How can a small protein grip a surface where proline rings and a phenylalanine lie among charged side chains? It must cover the nonpolar groups while leaving the charges either water or a suitable partner. This site on the DUF2249 domain-containing protein from Halorubrum posed that problem. All structures and binding effects described here were computed, and none was tested experimentally.

Target sequence: MELETAALERTDAPADRPVETLDVRDLGPPEPLRQTLELLADLPDETVLVQRNDRAPQFLYPKLDDRGYAHETIEADGAVVTAIWMAGDDTGVSDETVADGTDEEGDR

Starting binder sequence: PPYYEPIIIKLPILFKGKRYYLIVVTINDIKYFYLYDPKTGRLEKITDYDDYDYAYKYYMRNAPQ

The two are predicted to dock like this:
Amino acid sequence: MELETAALERTDAPADRPVETLDVRDLGPPEPLRQTLELLADLPDETVLVQRNDRAPQFLYPKLDDRGYAHETIEADGAVVTAIWMAGDDTGVSDETVADGTDEEGDR
Amino acid sequence: PPYYEPIIIKLPILFKGKRYYLIVVTINDIKYFYLYDPKTGRLEKITDYDDYDYAYKYYMRNAPQ
Repeated sequence: MELETAALERTDAPADRPVETLDVRDLGPPEPLRQTLELLADLPDETVLVQRNDRAPQFLYPKLDDRGYAHETIEADGAVVTAIWMAGDDTGVSDETVADGTDEEGDR
Repeated sequence: PPYYEPIIIKLPILFKGKRYYLIVVTINDIKYFYLYDPKTGRLEKITDYDDYDYAYKYYMRNAPQ
């Protein structure tokens, strides 16, 4: 519970949206990736997903980028927490596309 | 709902000192790795994170692309 609050306070995630949580600690690869993407596909666009992991979900980030999700990862209370939300509905000529090309080392 | 055909790639690999084939199954852009021992016919899924990372890097270096 407090991890969701920390994620909303310490990231740019919208704080006025419904929040769903997913705990993928103790899962072997590629289950954290699969379950996160499956849940996102089933969730309403306005819902913020807060993932709890024991490591940075490195393989997830480019797939989030490809699907138009904004995301931000923090460390809180010994967990690695990633907030995931649809970048706003401003799809005009603005430069809102997040190009997170950083491939951090890690396994998921 | 969209469905995704599996893409299956087979690569010879020396894994922990033993010869296998690395079987790479891609479904919906998610990769699953298996070690196939051709002497026994045994197929084992890779579920350890260090082994998965090794297989992923091996695949990226050796995949037909």

In the starting binder, the first working design, loop residue Asp29 met target Lys63, while Ile30 and Tyr32 on the third strand lay against target Pro30. The binder's helix supplied Tyr49, Tyr52 and Tyr56, which together stretched from the target's proline-bearing loop to its Phe59.

The mutant p.Ile30Tyr/p.Tyr52Leu/p.Tyr56Phe was predicted to bind far worse. Binder Ile30 had fitted against target Pro30, Leu33 and Arg34, and both helix tyrosines had touched target Phe59. The mutant could not be placed reliably on the target, and with strand and helix altered together, no single mutation could be blamed.

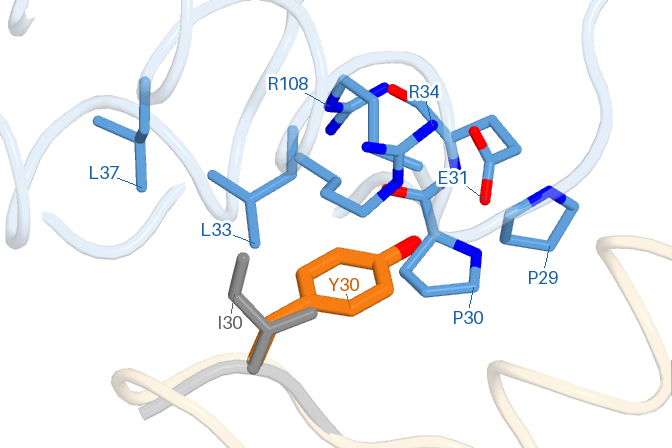
Binder p.Ile30Tyr is overlaid on the earlier pose near target Pro30, Leu33 and Arg34, with the old side chain gray, the new one orange and target residues blue. Only one of the repeated predictions is pictured each time, with dashes for its possible hydrogen bonds; the description keeps to bonds found in a majority of the models.

Likewise, p.Ile30His/p.Asp48Lys/p.Asp53Ala was a far poorer predicted binder, with no dependable binding geometry. Binder Asp48, in a loop, had only grazed target Pro29, and helix residue Asp53 had lacked a steady partner. Putting polar histidine into the nonpolar contact at position 30 was thus a plausible cause, although the shift in charge could also have mattered.

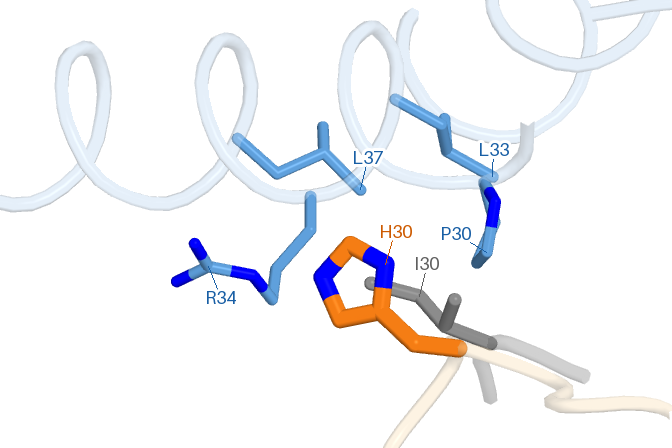
Binder p.Ile30His is overlaid on the earlier pose beside target Pro30, Leu33, Arg34 and Leu37.

Predicted affinity decreased sharply with p.Ile30Ser/p.Asp50Leu/p.Tyr56Trp, whose position on the target was uncertain. Serine offered much less nonpolar surface to target Pro30 and Leu33, while tryptophan demanded more room beside target Phe59. Either might explain the loss, though a contribution from binder position 50, a helix site without steady contacts, could not be excluded.

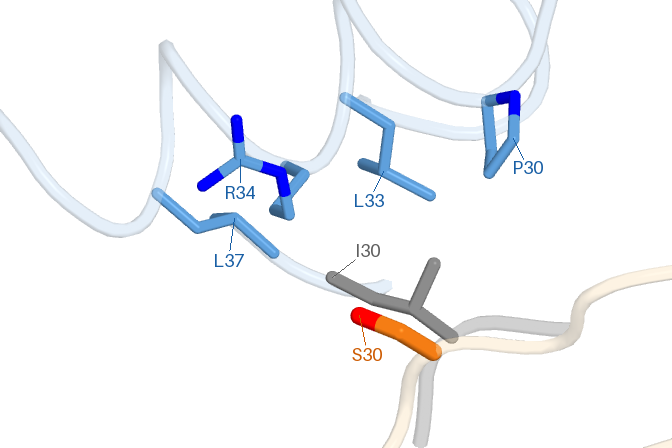
An overlay shows binder p.Ile30Ser near target Pro30, Leu33 and Arg34.

The combination p.Asp29Gln/p.Tyr49Asp/p.Tyr56Glu was predicted to impair binding severely. It removed the charge that paired with target Lys63, the tyrosine that hydrogen-bonded to the backbone of target Leu27, and a ring that rested on target Phe59. No credible complex emerged to show which loss mattered most.

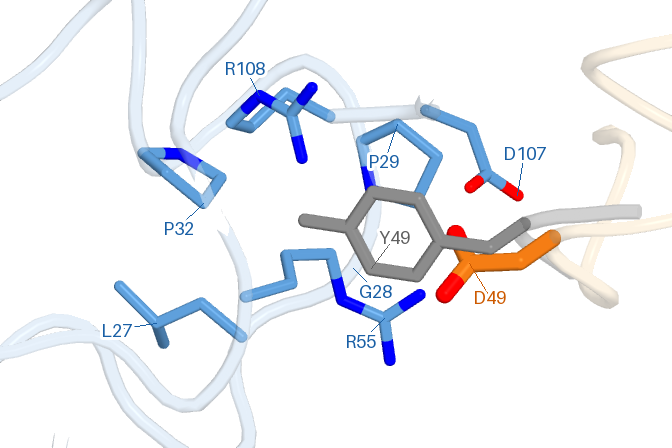
An overlay shows binder p.Tyr49Asp near target Leu27, Gly28, Pro29 and Arg55.

On its own, p.Tyr52Ile gave a far poorer predicted binder that lacked a well-defined placement. Binder Tyr52 had spanned target Pro29, Pro30 and Phe59. Aromatic faces pack well against proline and phenylalanine rings, and the shorter, branched isoleucine probably could not bridge them. Being hydrophobic was apparently not enough.

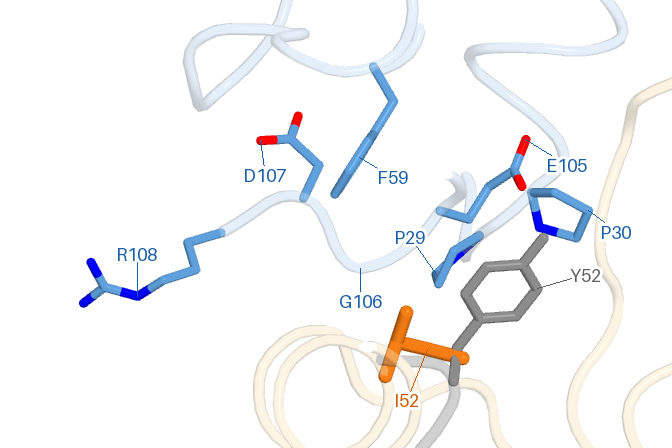
Binder p.Tyr52Ile is shown with target Pro29, Pro30 and Phe59.

The mutant p.Tyr32Trp/p.Asp53Glu/p.Tyr56Phe was predicted to bind better and became the working design. The larger binder Trp32 kept the contact with target Pro30 and also reached Arg34. Binder Glu53, a methylene longer than the unengaged aspartate, hydrogen-bonded to target Gln58 and lay against Phe59, while binder Phe56 preserved the contact with that same ring. Extra reach at positions 32 and 53 was a reasonable explanation, but the gain belonged to the set.

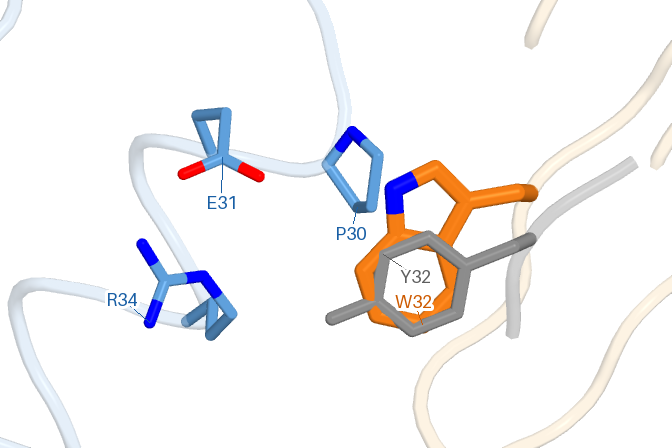
Binder p.Tyr32Trp is shown with target Pro30, Glu31 and Arg34.

In this new background, p.Trp32Arg was predicted to impair binding. Arginine still touched target Pro30, but where tryptophan had packed against target Arg34, it brought a second positive charge close. Repulsion and the loss of a broad aromatic face probably both contributed, and Trp32 was kept.

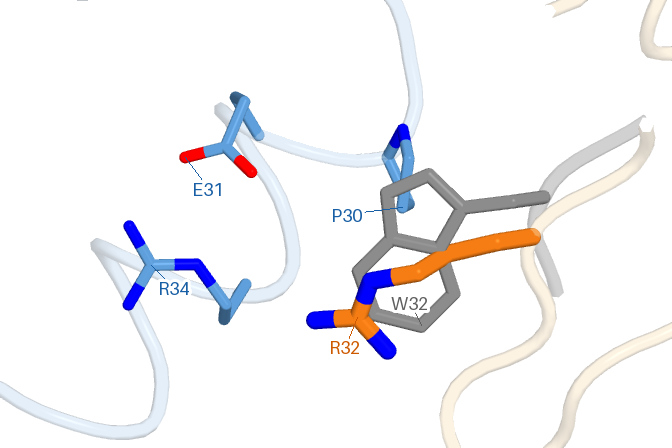
Binder p.Trp32Arg appears beside target Pro30, Glu31 and Arg34.

With p.Asp29Gln/p.Trp32Tyr/p.Phe56Tyr, predicted affinity decreased greatly, and the modelled arrangement was unreliable. Both aromatic mutations restored starting residues that had been compatible with a defined complex. Suspicion therefore fell on neutral Gln29, which could not form a salt bridge with target Lys63, although that mutation was never examined alone.

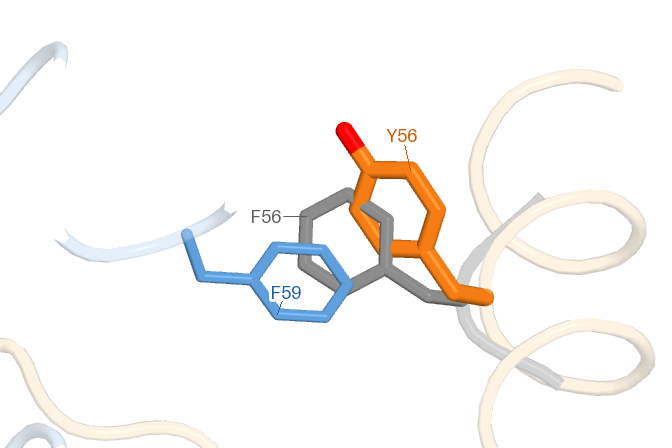
Binder p.Phe56Tyr is overlaid on the earlier pose beside target Phe59.

The mutant p.Thr26Ile/p.Tyr49Asp/p.Glu53Asp was also predicted to bind far worse, and had no convincing fit. Binder Thr26, on the second strand, had made no lasting target contact. The other mutations shortened side chains that had reached the backbone of target Leu27 and target Gln58, respectively, so lost reach may have undermined the helix's hold.

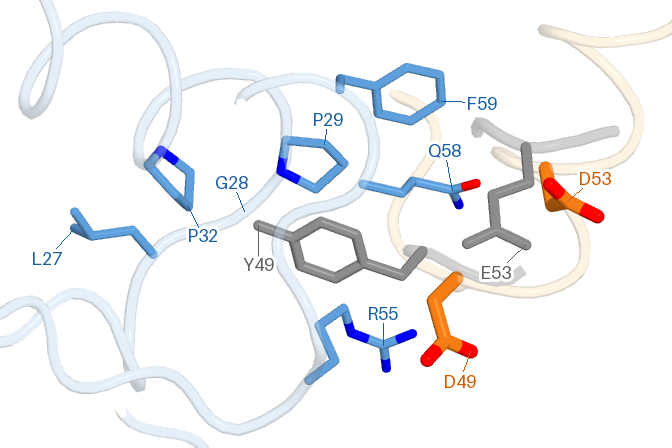
An overlay shows binder p.Tyr49Asp/p.Glu53Asp near target Leu27, Pro29, Arg55, Gln58 and Phe59.

The single mutation p.Tyr49Leu was predicted to impair binding greatly, leaving the binder's placement unresolved. Besides hydrogen-bonding to the target backbone, binder Tyr49 had packed against target Gly28, Pro29 and Arg55. Leucine retained nonpolar bulk but was shorter and had no side-chain donor, suggesting that this position needed more than an oily surface.

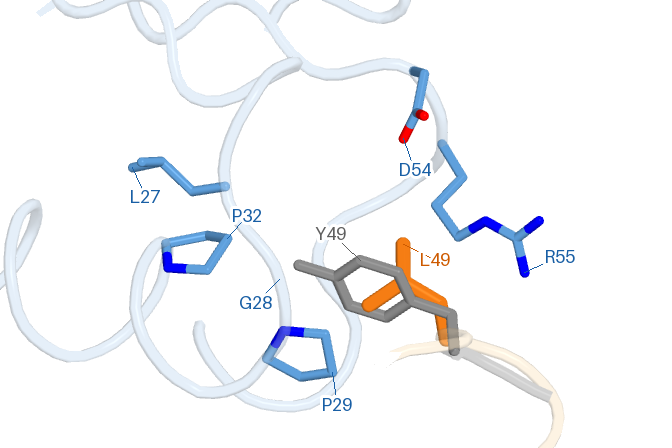
Binder p.Tyr49Leu is shown with target Leu27, Gly28, Pro29 and Arg55.

A far poorer predicted binder resulted from p.Asn28Ile/p.Tyr52Thr/p.Phe56Tyr, for which no trustworthy contacts could be assigned. Binder loop residue Asn28 had only brushed target Arg67, and tyrosine had already been accommodated at position 56. The likeliest cause was the small threonine replacing the bridging ring at position 52, in line with the isoleucine result.

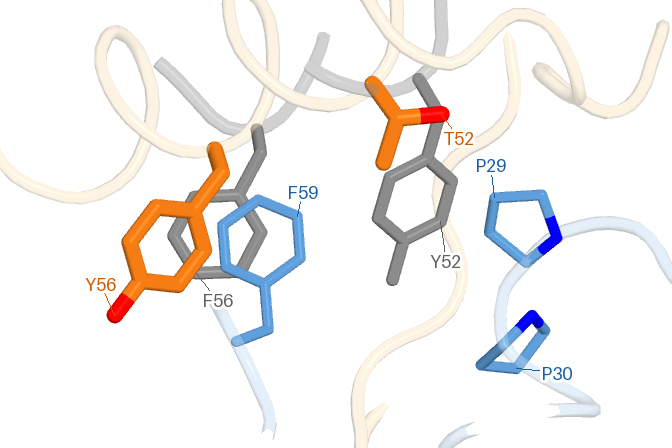
Binder p.Tyr52Thr/p.Phe56Tyr appears with target Pro29, Pro30 and Phe59.

Predicted affinity increased with p.Tyr49Lys, which joined the working design. Lysine still lay against target Pro29 and Arg55, hydrogen-bonded to the backbone of target Arg25 instead of Leu27, and added a salt bridge with target Asp54. Tyrosine and lysine both carry a hydrogen-bond donor at the end of a long, largely nonpolar body. That shared feature may explain why both served where leucine had not, with the charge pair plausibly giving lysine its advantage.

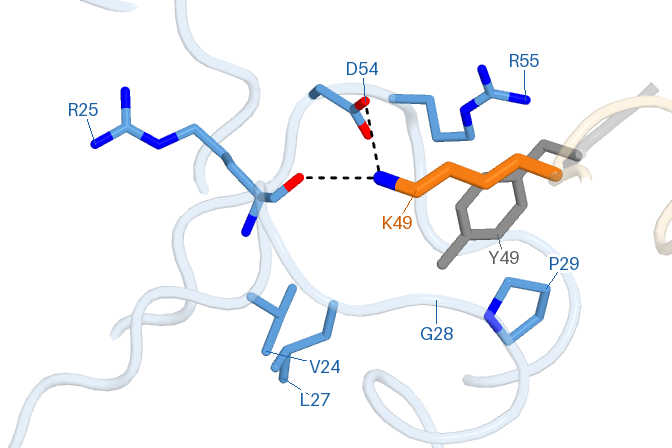
Binder p.Tyr49Lys is shown with target Arg25, Leu27, Pro29, Asp54 and Arg55.

The mutant p.Asp29Glu/p.Asp48Glu/p.Phe56Tyr was a better predicted binder, and all three mutations were carried forward. Binder Glu29 gave up a backbone hydrogen bond to target Lys63 but packed against that residue and formed salt bridges with both it and Arg67, despite approaching the negative target Asp66. Binder Glu48 still only skimmed target Pro29, Tyr56 stayed on target Phe59, and Trp32 lost its contact with target Arg34. The wider charge pairing may have outweighed the costs, though its effect was not isolated.

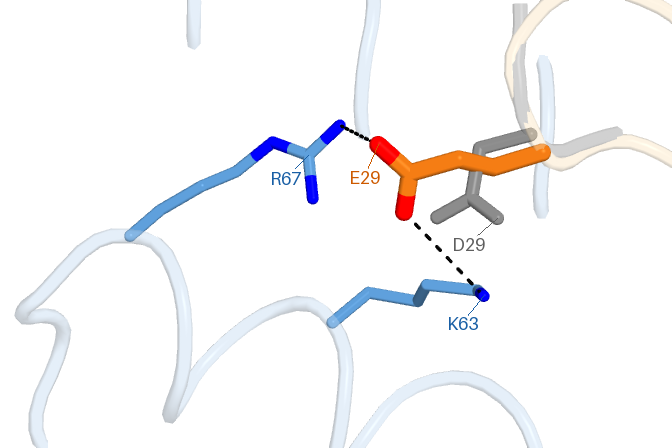
Binder p.Asp29Glu appears beside target Lys63 and Arg67.

Against this working design, p.Tyr52Gly was predicted to bind far worse and found no reliable position. Glycine removed the entire side chain that had joined target Pro29, Pro30 and Phe59. It also tends to destabilize helices, so both packing and local structure may have suffered.

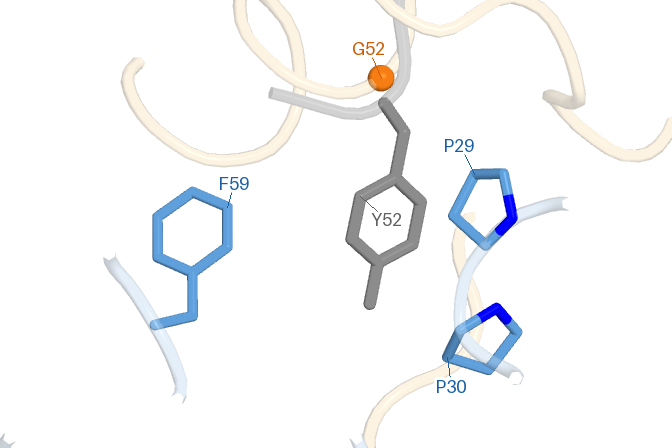
An overlay shows binder p.Tyr52Gly near target Pro29, Pro30 and Phe59.

Predicted affinity decreased steeply for p.Ile46Ala/p.Thr47Ile/p.Tyr56Phe, and the complex became uncertain. Binder loop residues Ile46 and Thr47 had made only glancing contact with target Pro29, and phenylalanine at position 56 had packed against target Phe59 in earlier working designs. The contacts did not explain so large a loss.

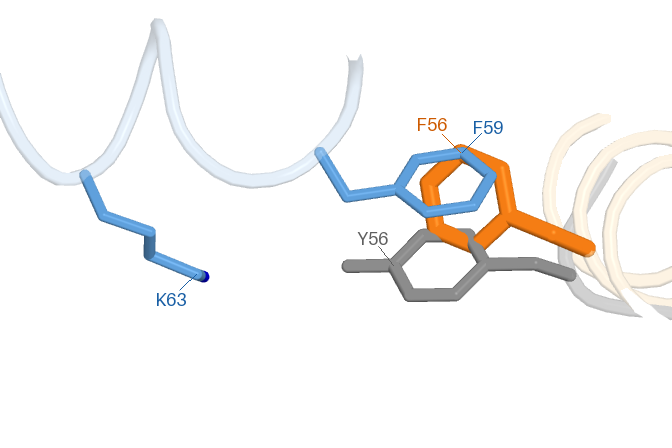
Binder p.Tyr56Phe is overlaid on the earlier pose near target Phe59 and Lys63.

The charge reversal p.Lys49Asp was predicted to impair binding severely. Aspartate formed a salt bridge with target Arg55, but lost the hydrogen bond to the backbone of target Arg25 and faced target Asp54 with a like charge. The binder shifted, losing the packing of its Glu29 on target Lys63 and a hydrogen bond from its Lys57 to target Gln58. A new salt bridge apparently could not repay a disturbance that spread across the interface.

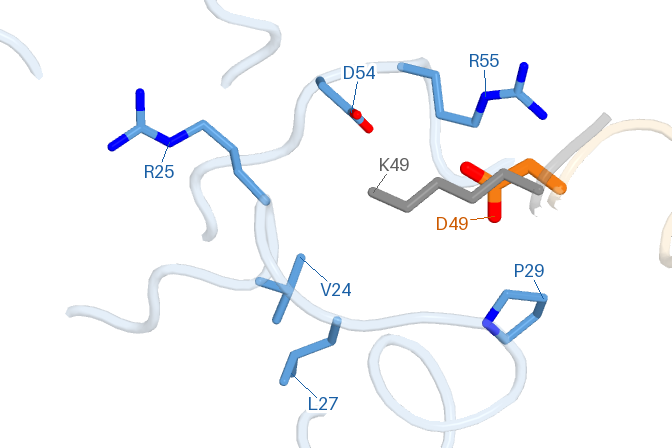
Binder p.Lys49Asp is shown with target Arg25, Asp54 and Arg55.

The mutant p.Ile30Asp/p.Lys49Asp/p.Tyr56Ile was a far poorer predicted binder with no clear docking arrangement. It included the charge reversal that had been damaging alone. Placing a carboxylate by target Pro30 and Leu33 and withdrawing a ring from target Phe59 may have added to the harm, but their shares could not be separated.

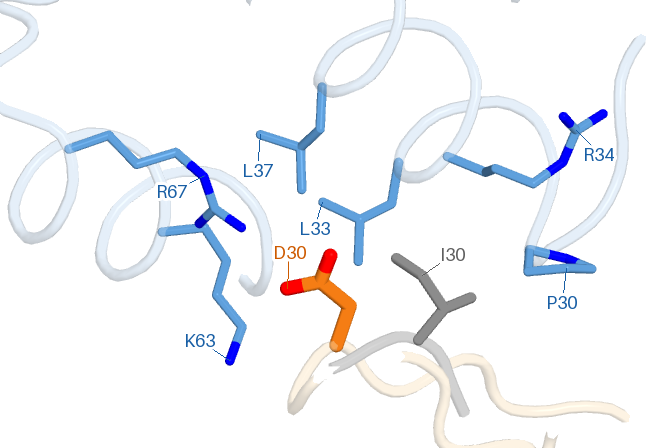
Binder p.Ile30Asp appears with target Pro30, Leu33, Arg34 and Leu37.

The combination p.Ile30Asp/p.Tyr56Leu/p.Lys57Arg was predicted to bind far worse, and its placement was doubtful even with Lys49 retained. Aspartate is costly to strip of water, so it probably suited the nonpolar contact at position 30 poorly despite nearby target Arg34. However, binder Tyr56 and Lys57 had both touched target Phe59, and Lys57 had bonded to target Gln58, so the helix mutations could also have contributed.

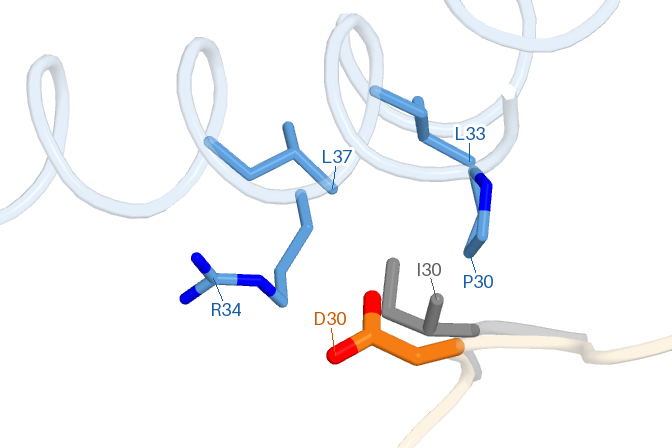
An overlay shows binder p.Ile30Asp near target Pro30, Leu33, Arg34 and Leu37.

The best design overall differed from the start by p.Asp29Glu/p.Tyr32Trp/p.Asp48Glu/p.Tyr49Lys/p.Asp53Glu, position 56 having returned to tyrosine. It was predicted to bind far better than the starting binder, with a confidently modelled interface.

Final binder sequence: PPYYEPIIIKLPILFKGKRYYLIVVTINEIKWFYLYDPKTGRLEKITEKDDYEYAYKYYMRNAPQ

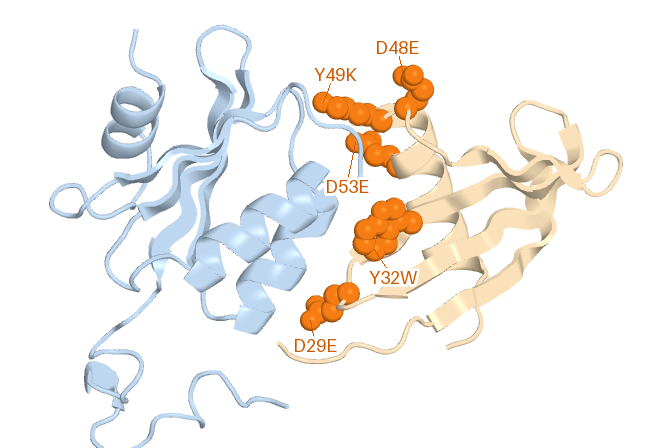
The final complex shows the target in pale blue and the binder in pale orange, with side chains that differ from the start as orange spheres.

The predictions favored a nonpolar center built on binder Tyr52, whose ring spanned target Pro29, Pro30 and Phe59. Around it they favored Ile30 against target Pro30, Leu33 and Arg34, an aromatic residue at position 32 over target Pro30, and tyrosine or phenylalanine at position 56 against target Phe59. The evidence for positions 30 and 56 was less direct, since they changed only in combinations.

At the edges, the predictions favored long polar side chains matched to their neighbors, most clearly binder Lys49, which reached target Asp54 and the backbone of Arg25. The best model also paired binder Glu29 with target Lys63 and Arg67, binder Asp50 and Glu53 with target Arg55, and binder Glu53 and Lys57 with target Gln58 and Phe59. The choices to avoid were losing the ring at position 52, leucine or aspartate at 49, arginine at 32 and, less certainly, a polar residue at 30 or a neutral one at 29.